# Reshaping a nanobody against an AlpA family regulator

The starting design is a nanobody modelled against a bacterial AlpA family phage regulatory protein.

Target: MSELRLYRLADIIGDKKQGIKPIIPVGRSSWYRGVQDGRYPKPVMLTKATPAWRSDEIDALIEKVSQESAAQR

Starting nanobody: DVQLQESGGGLVQAGGSLRLSCAASGSIFDLANIGWWRQAPGKEREFVARIDSHGRTRLADSVKGRFTISIDSAENTLALQMNRLKPEDTAVYYCFALLRPFYWGQGTQVTVSS

The nanobody's CDR loops gather around the target's Lys21–Pro25 loop. Along a target helix, CDR2 arginines pair with Asp59 and Glu63, while CDR3 and the framework cover Val65 to Ala70. Numbering is sequential along each chain, and residues belong to the nanobody unless assigned to the target. All structures and binding outcomes here are computed predictions, not measurements. Each step modifies the template, the best design so far.

## 1. A32I+L98I

Problem: Ala32 touches target Ile23 and Pro25, and Leu98 shares that proline. What do isoleucines do here?

Solution: The variant ranks worse. It has no reliable pose, so contacts cannot explain why.

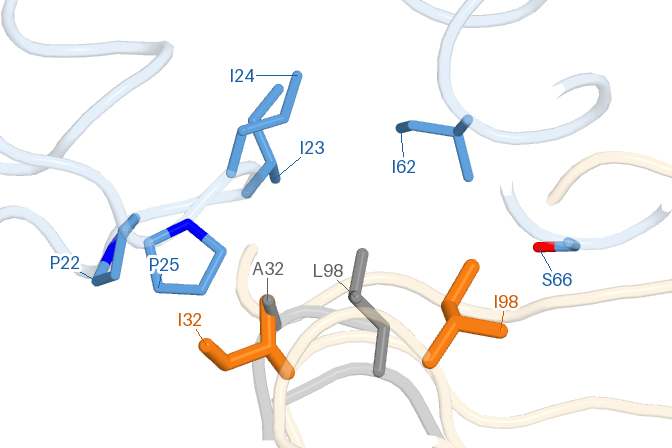
A32I+L98I near target Ile23 and Pro25, with old side chains gray, new ones orange and target residues blue. In every panel, a dashed line is a polar contact in that particular model; the text follows the consensus of the predictions, so the two can differ.

## 2. N33Q+L98W

Problem: Asn33 hydrogen-bonds to the target's Ile23 backbone and touches its Ile62, while Leu98 meets target Pro25. How do larger residues fare?

Solution: The pair scores far above the template and replaces it. Gln33 keeps both contacts, Trp98 spans target Ile24, Pro25, Ile62 and Val65, and Arg58 gains a salt bridge to target Asp59. The broad indole plausibly fills a hydrophobic patch between loop and helix, though either replacement may contribute.

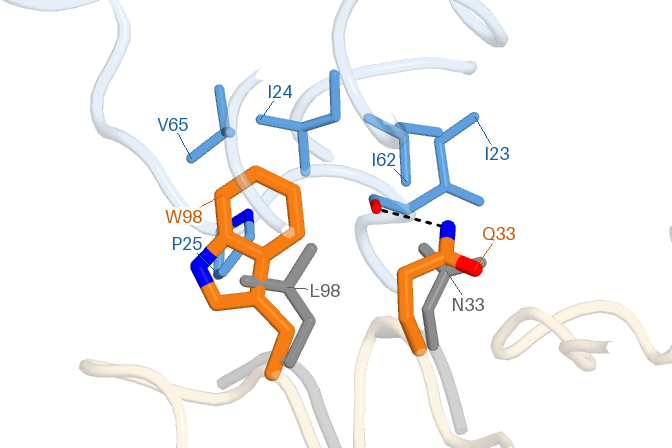
N33Q+L98W with target Ile23, Ile24, Pro25, Ile62 and Val65.

## 3. A32K+F102L

Problem: Ala32 rests on target Ile23 and Pro25, and Phe102 on target Val65, Ser66 and Ser69. What follows from lysine and leucine?

Solution: Computed binding drops sharply, leaving the pose uncertain. Charge in a nonpolar spot and a lost aromatic ring could both hurt.

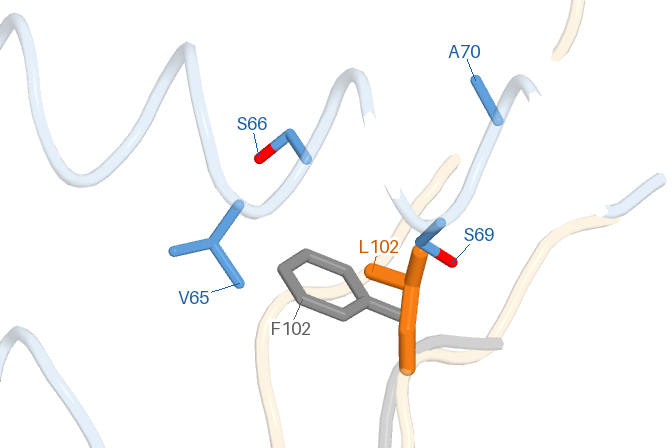
F102L overlaid on the template's pose, beside target Val65, Ser66 and Ser69.

## 4. R56K+R100F

Problem: Arg56 lies near the like-charged target Arg5, and Arg100 grazes target Pro25 to Gly27. Does replacing both matter?

Solution: The ranking is essentially unchanged, and the template stays. Lys56 gains a hydrogen bond to target Tyr7 and a salt bridge to target Asp59, while Phe100 skims the proline. Extra polar contacts may merely repay the cost of displacing water.

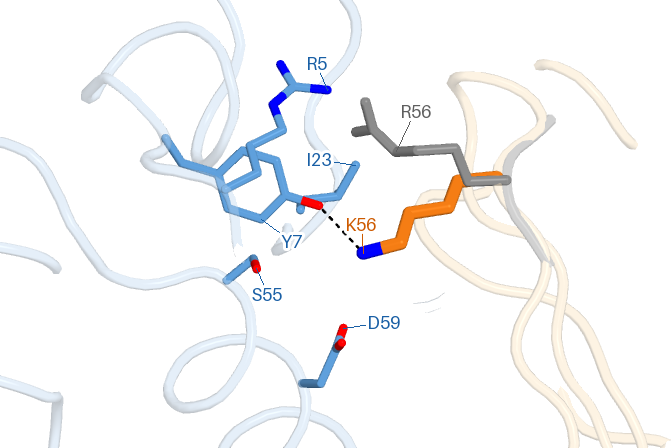
R56K among target Arg5, Tyr7 and Asp59.

## 5. F29D+L99K

Problem: Phe29 bonds through its backbone to target Lys21, and Leu99 brushes target Pro25. What happens when both become charged?

Solution: This design ranks better and becomes the template. Its contacts are unchanged. Shedding little-used hydrophobic surface, or placing an acid near the target lysine, might explain the gain.

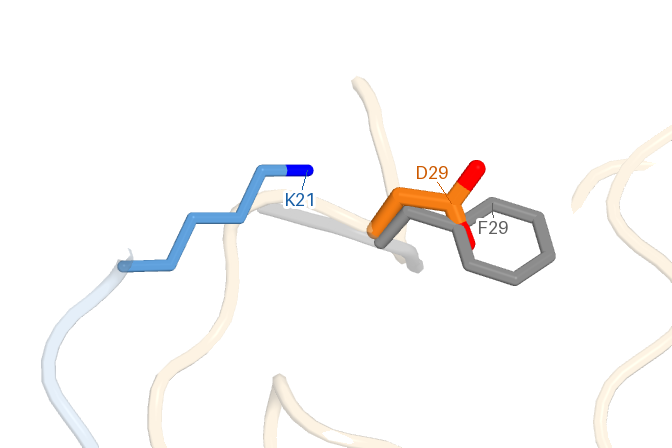
F29D beside target Lys21.

## 6. S53L+H54F

Problem: Ser53 and His54 hydrogen-bond to the target backbone at Pro22 and Lys21, respectively. Can hydrophobic residues substitute?

Solution: The variant is expected to be a much weaker binder. Leu53 touches target Lys21 and Phe54 target Ile23, but both hydrogen bonds disappear, the likely cost.

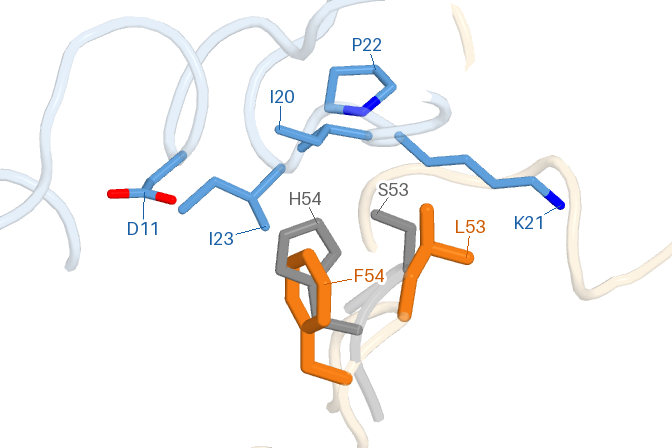
S53L+H54F along target Lys21, Pro22 and Ile23.

## 7. D52N+T57P

Problem: Asp52 leans on target Ile23, while Thr57 has no consistent partner. What do an amide and a proline change?

Solution: Computed binding holds about level, so neither is kept. Asn52 preserves the contact, probably through its similar shape, and Pro57 remains uninvolved.

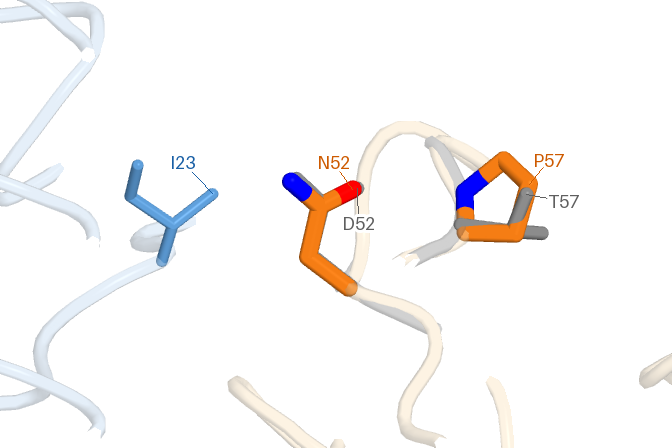
D52N+T57P with target Ile23.

## 8. A32I+F96M

Problem: Ala32 sits against target Ile23 and Pro25, and Phe96 just reaches target Ser66. How do isoleucine and methionine compare?

Solution: They score below the template. Both keep their partners, but Asp30 loses its salt bridge to target Lys21, perhaps because added bulk nudges CDR1.

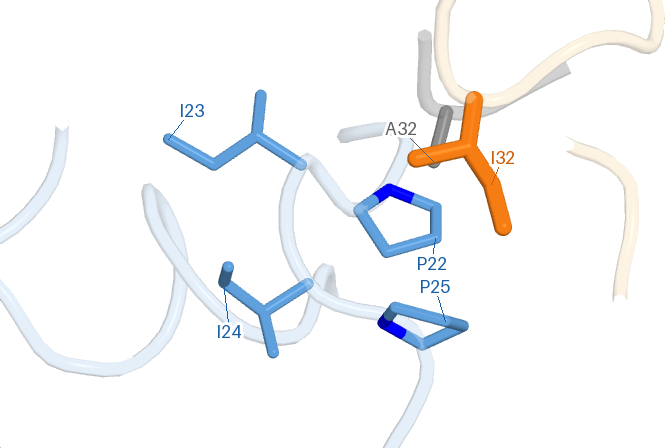
A32I against target Pro22 to Pro25.

## 9. D30S+R58S

Problem: Asp30 forms a salt bridge with target Lys21, as Arg58 does with target Asp59 and Glu63. What if both become serine?

Solution: The change is expected to reduce affinity greatly. Neither serine holds a lasting contact, presumably being too short and lacking charge.

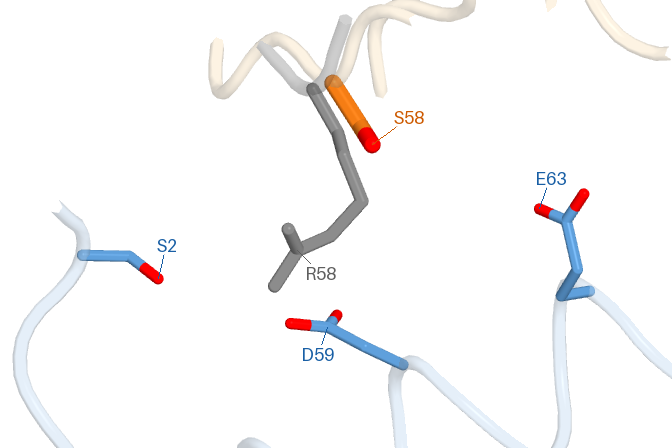
R58S opposite target Asp59 and Glu63.

## 10. A32D+F102L

Problem: Ala32 meets target Ile23 and Pro25, while Phe102 covers target Val65, Ser66 and Ser69. How does an acid fare alongside leucine?

Solution: The design ranks far worse, with no dependable pose. Position 32 may reject either charge, but F102L, shared with step 3, could also explain both results.

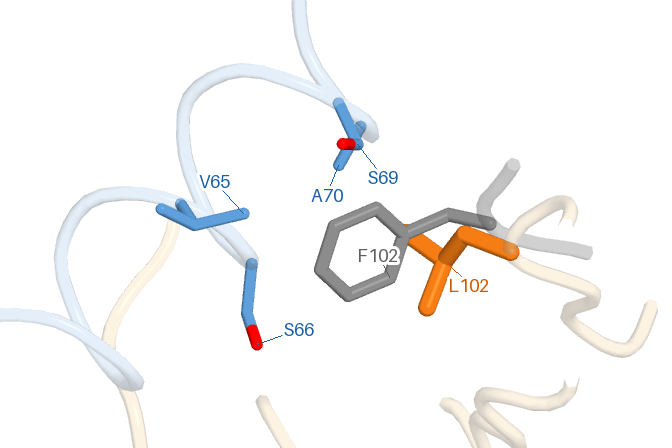
F102L near target Val65, Ser66 and Ser69.

## 11. D52F+R100Y

Problem: Asp52 touches target Ile23, and Arg100 now hydrogen-bonds to the backbone of target Pro25. Do aromatics suit these sites?

Solution: Computed binding falls steeply. Phe52 additionally reaches target Ile62, but Tyr100 lacks the hydrogen bond, and Asp30 and Arg50 lose salt bridges to target Lys21 and Asp59. The ring at 52 may crowd its neighbours.

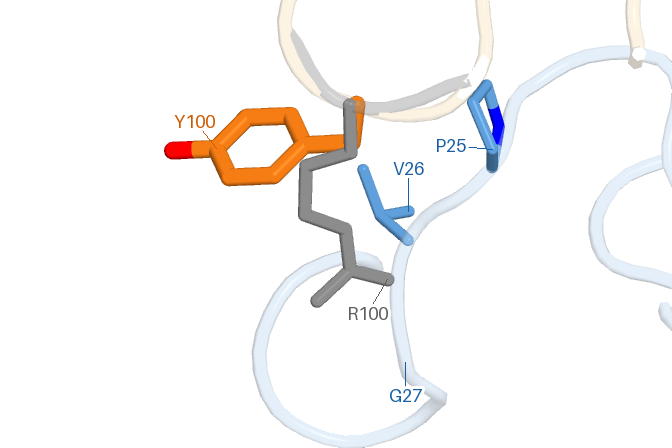
R100Y beside target Pro25, Val26 and Gly27.

## 12. Q33N+D52N

Problem: Gln33 engages the target's Ile23 backbone and Ile62, and Asp52 also touches target Ile23. What do asparagines bring?

Solution: The variant scores far below the template. Those contacts persist, but Trp37 and Arg45 lose packing against target Ala70 and Arg73. Since step 7 tolerates D52N, shortening residue 33 is the likelier cause.

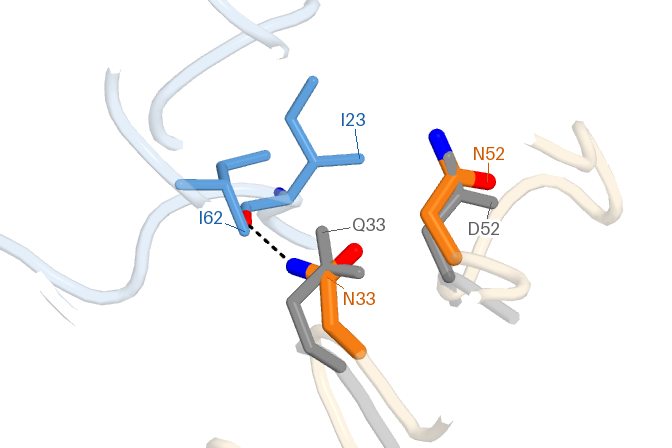
Q33N+D52N with target Ile23 and Ile62.

## 13. D52N+P101S

Problem: Asp52 contacts target Ile23, whereas Pro101 has no regular partner. How does this pairing do?

Solution: It is expected to be a stronger binder and is carried forward. Asn52 keeps its contact, Ser101 gains none, His54 reaches target Asp11, and Arg100 loses its hold on target Pro25. Comparison with step 7 hints that removing proline relaxes CDR3, though contacts offer no clear explanation.

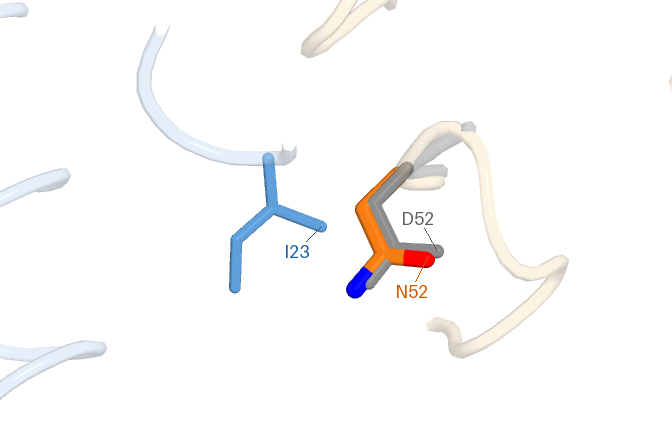
D52N next to target Ile23.

## 14. A32K+S53A

Problem: Ala32 adjoins target Ile23 and Pro25, and Ser53 bonds to the target's Pro22 backbone. What do lysine and alanine do?

Solution: The design ranks far worse and cannot be placed reliably. Crowding at 32 and the missing hydroxyl at 53 are both plausible causes.

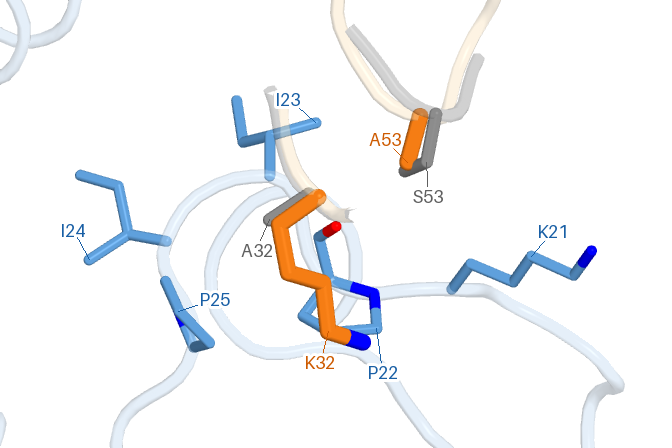
A32K+S53A overlaid on the template's pose, along target Lys21 to Pro25.

## 15. D29Y+Q33I

Problem: Asp29's backbone bonds to target Lys21, while Gln33 links the target's Ile23 backbone and Ile62. Do less polar residues fit?

Solution: Predicted affinity is much reduced. Tyr29 retains its bond, but Ile33 only packs, and Trp98 loses target Ile62. The missing amide probably matters most.

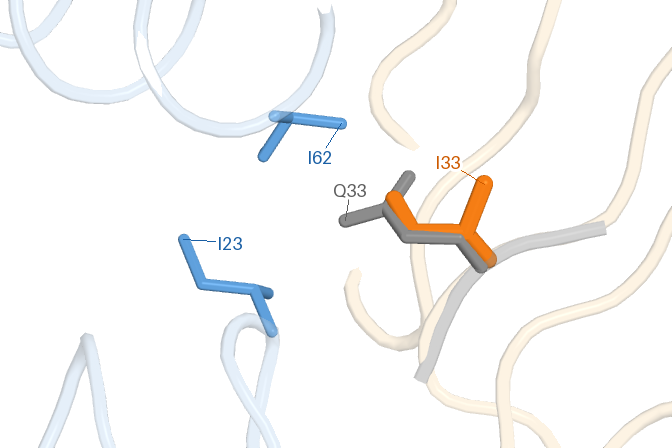
Q33I with target Ile23 and Ile62.

## 16. R50Y+R58F

Problem: Both arginines form salt bridges with target Asp59. How do aromatic rings compare?

Solution: They score far below the template. Tyr50 hydrogen-bonds to that aspartate and Phe58 rests against it, but neutral contacts apparently cannot replace charge pairing. Asp30's salt bridge also goes.

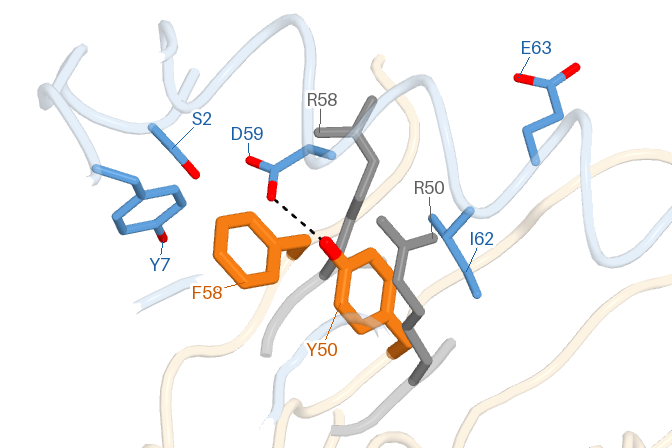
R50Y+R58F facing target Asp59, Ile62 and Glu63.

## 17. A32I+K99F

Problem: Ala32 lies on target Ile23 and Pro25, and Lys99 skims that proline. What does added hydrophobic bulk do?

Solution: Computed binding goes down sharply. Ile32 touches target Pro22 through Pro25, Phe99 remains peripheral, and Asp30's salt bridge breaks, as in step 8. The wider contact may reflect crowding.

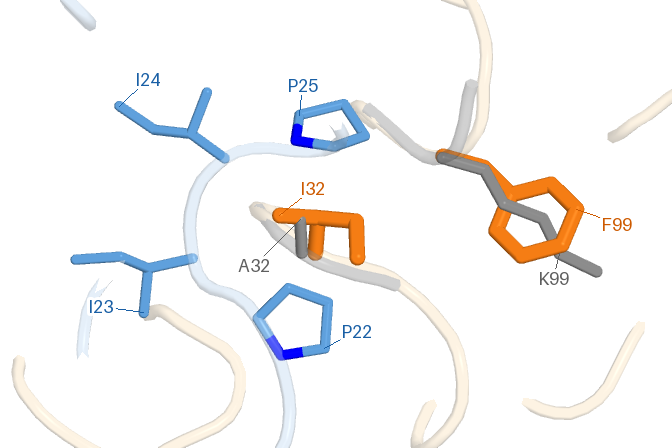
A32I+K99F near target Pro22 to Pro25.

## 18. H54L+R58Y

Problem: His54 touches target Asp11 and Ile23 and bonds to the target's Lys21 backbone, while Arg58 pairs with target Asp59. Can leucine and tyrosine serve?

Solution: The variant ranks worse. Leu54 retains only target Ile23, Tyr58 trades the salt bridge for a hydrogen bond, and Asp30 loses its own bridge. The thinner polar network is probably responsible.

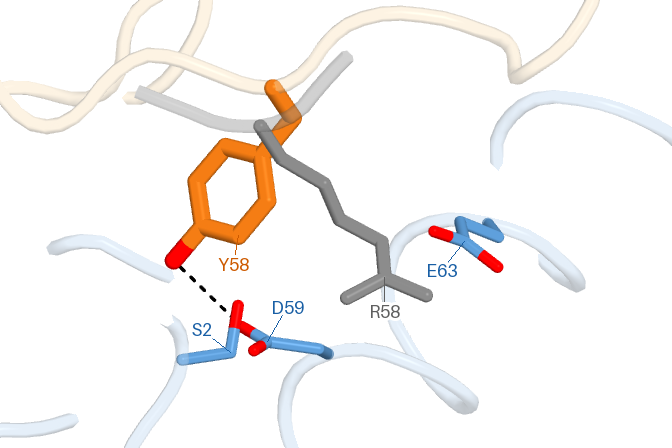
R58Y near target Asp59 and Glu63.

## What this target wants

The best design comes from step 13. It carries F29D+N33Q+D52N+L98W+L99K+P101S, ranks far better than the start and has a confidently predicted interface.

Final nanobody: DVQLQESGGGLVQAGGSLRLSCAASGSIDDLAQIGWWRQAPGKEREFVARINSHGRTRLADSVKGRFTISIDSAENTLALQMNRLKPEDTAVYYCFAWKRSFYWGQGTQVTVSS

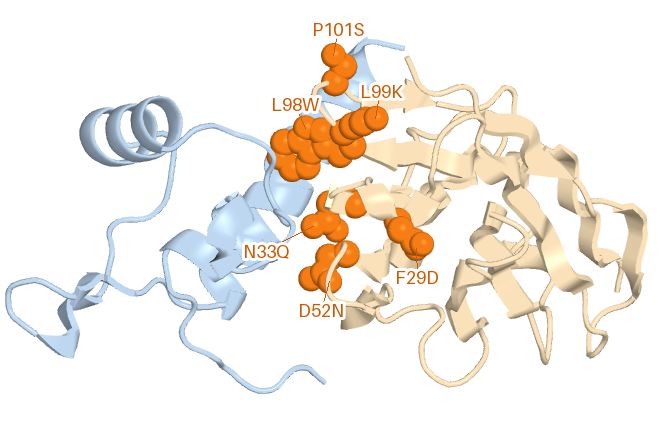
The final complex, with the target pale blue, the nanobody pale orange and side chains changed from the start as orange spheres.

Because replacements come in pairs, preferences at single positions are inferences. The predictions favor tryptophan at 98 and glutamine at 33, each linking the target's loop and helix. Along the helix, they favor arginines at 50 and 58 opposite target Asp59, with Phe102 and the unvaried Trp37 and Trp104 providing aromatic cover.

At the target loop, they favor an acid at 30 for target Lys21, a small alanine at 32, a compact residue at 52, and hydrogen-bonding side chains at 53 and 54. Polar residues suit positions 29, 99 and 101. The predictions argue against bulk or charge at 32, and against trading salt bridges or bonds to the target backbone for hydrophobic contact.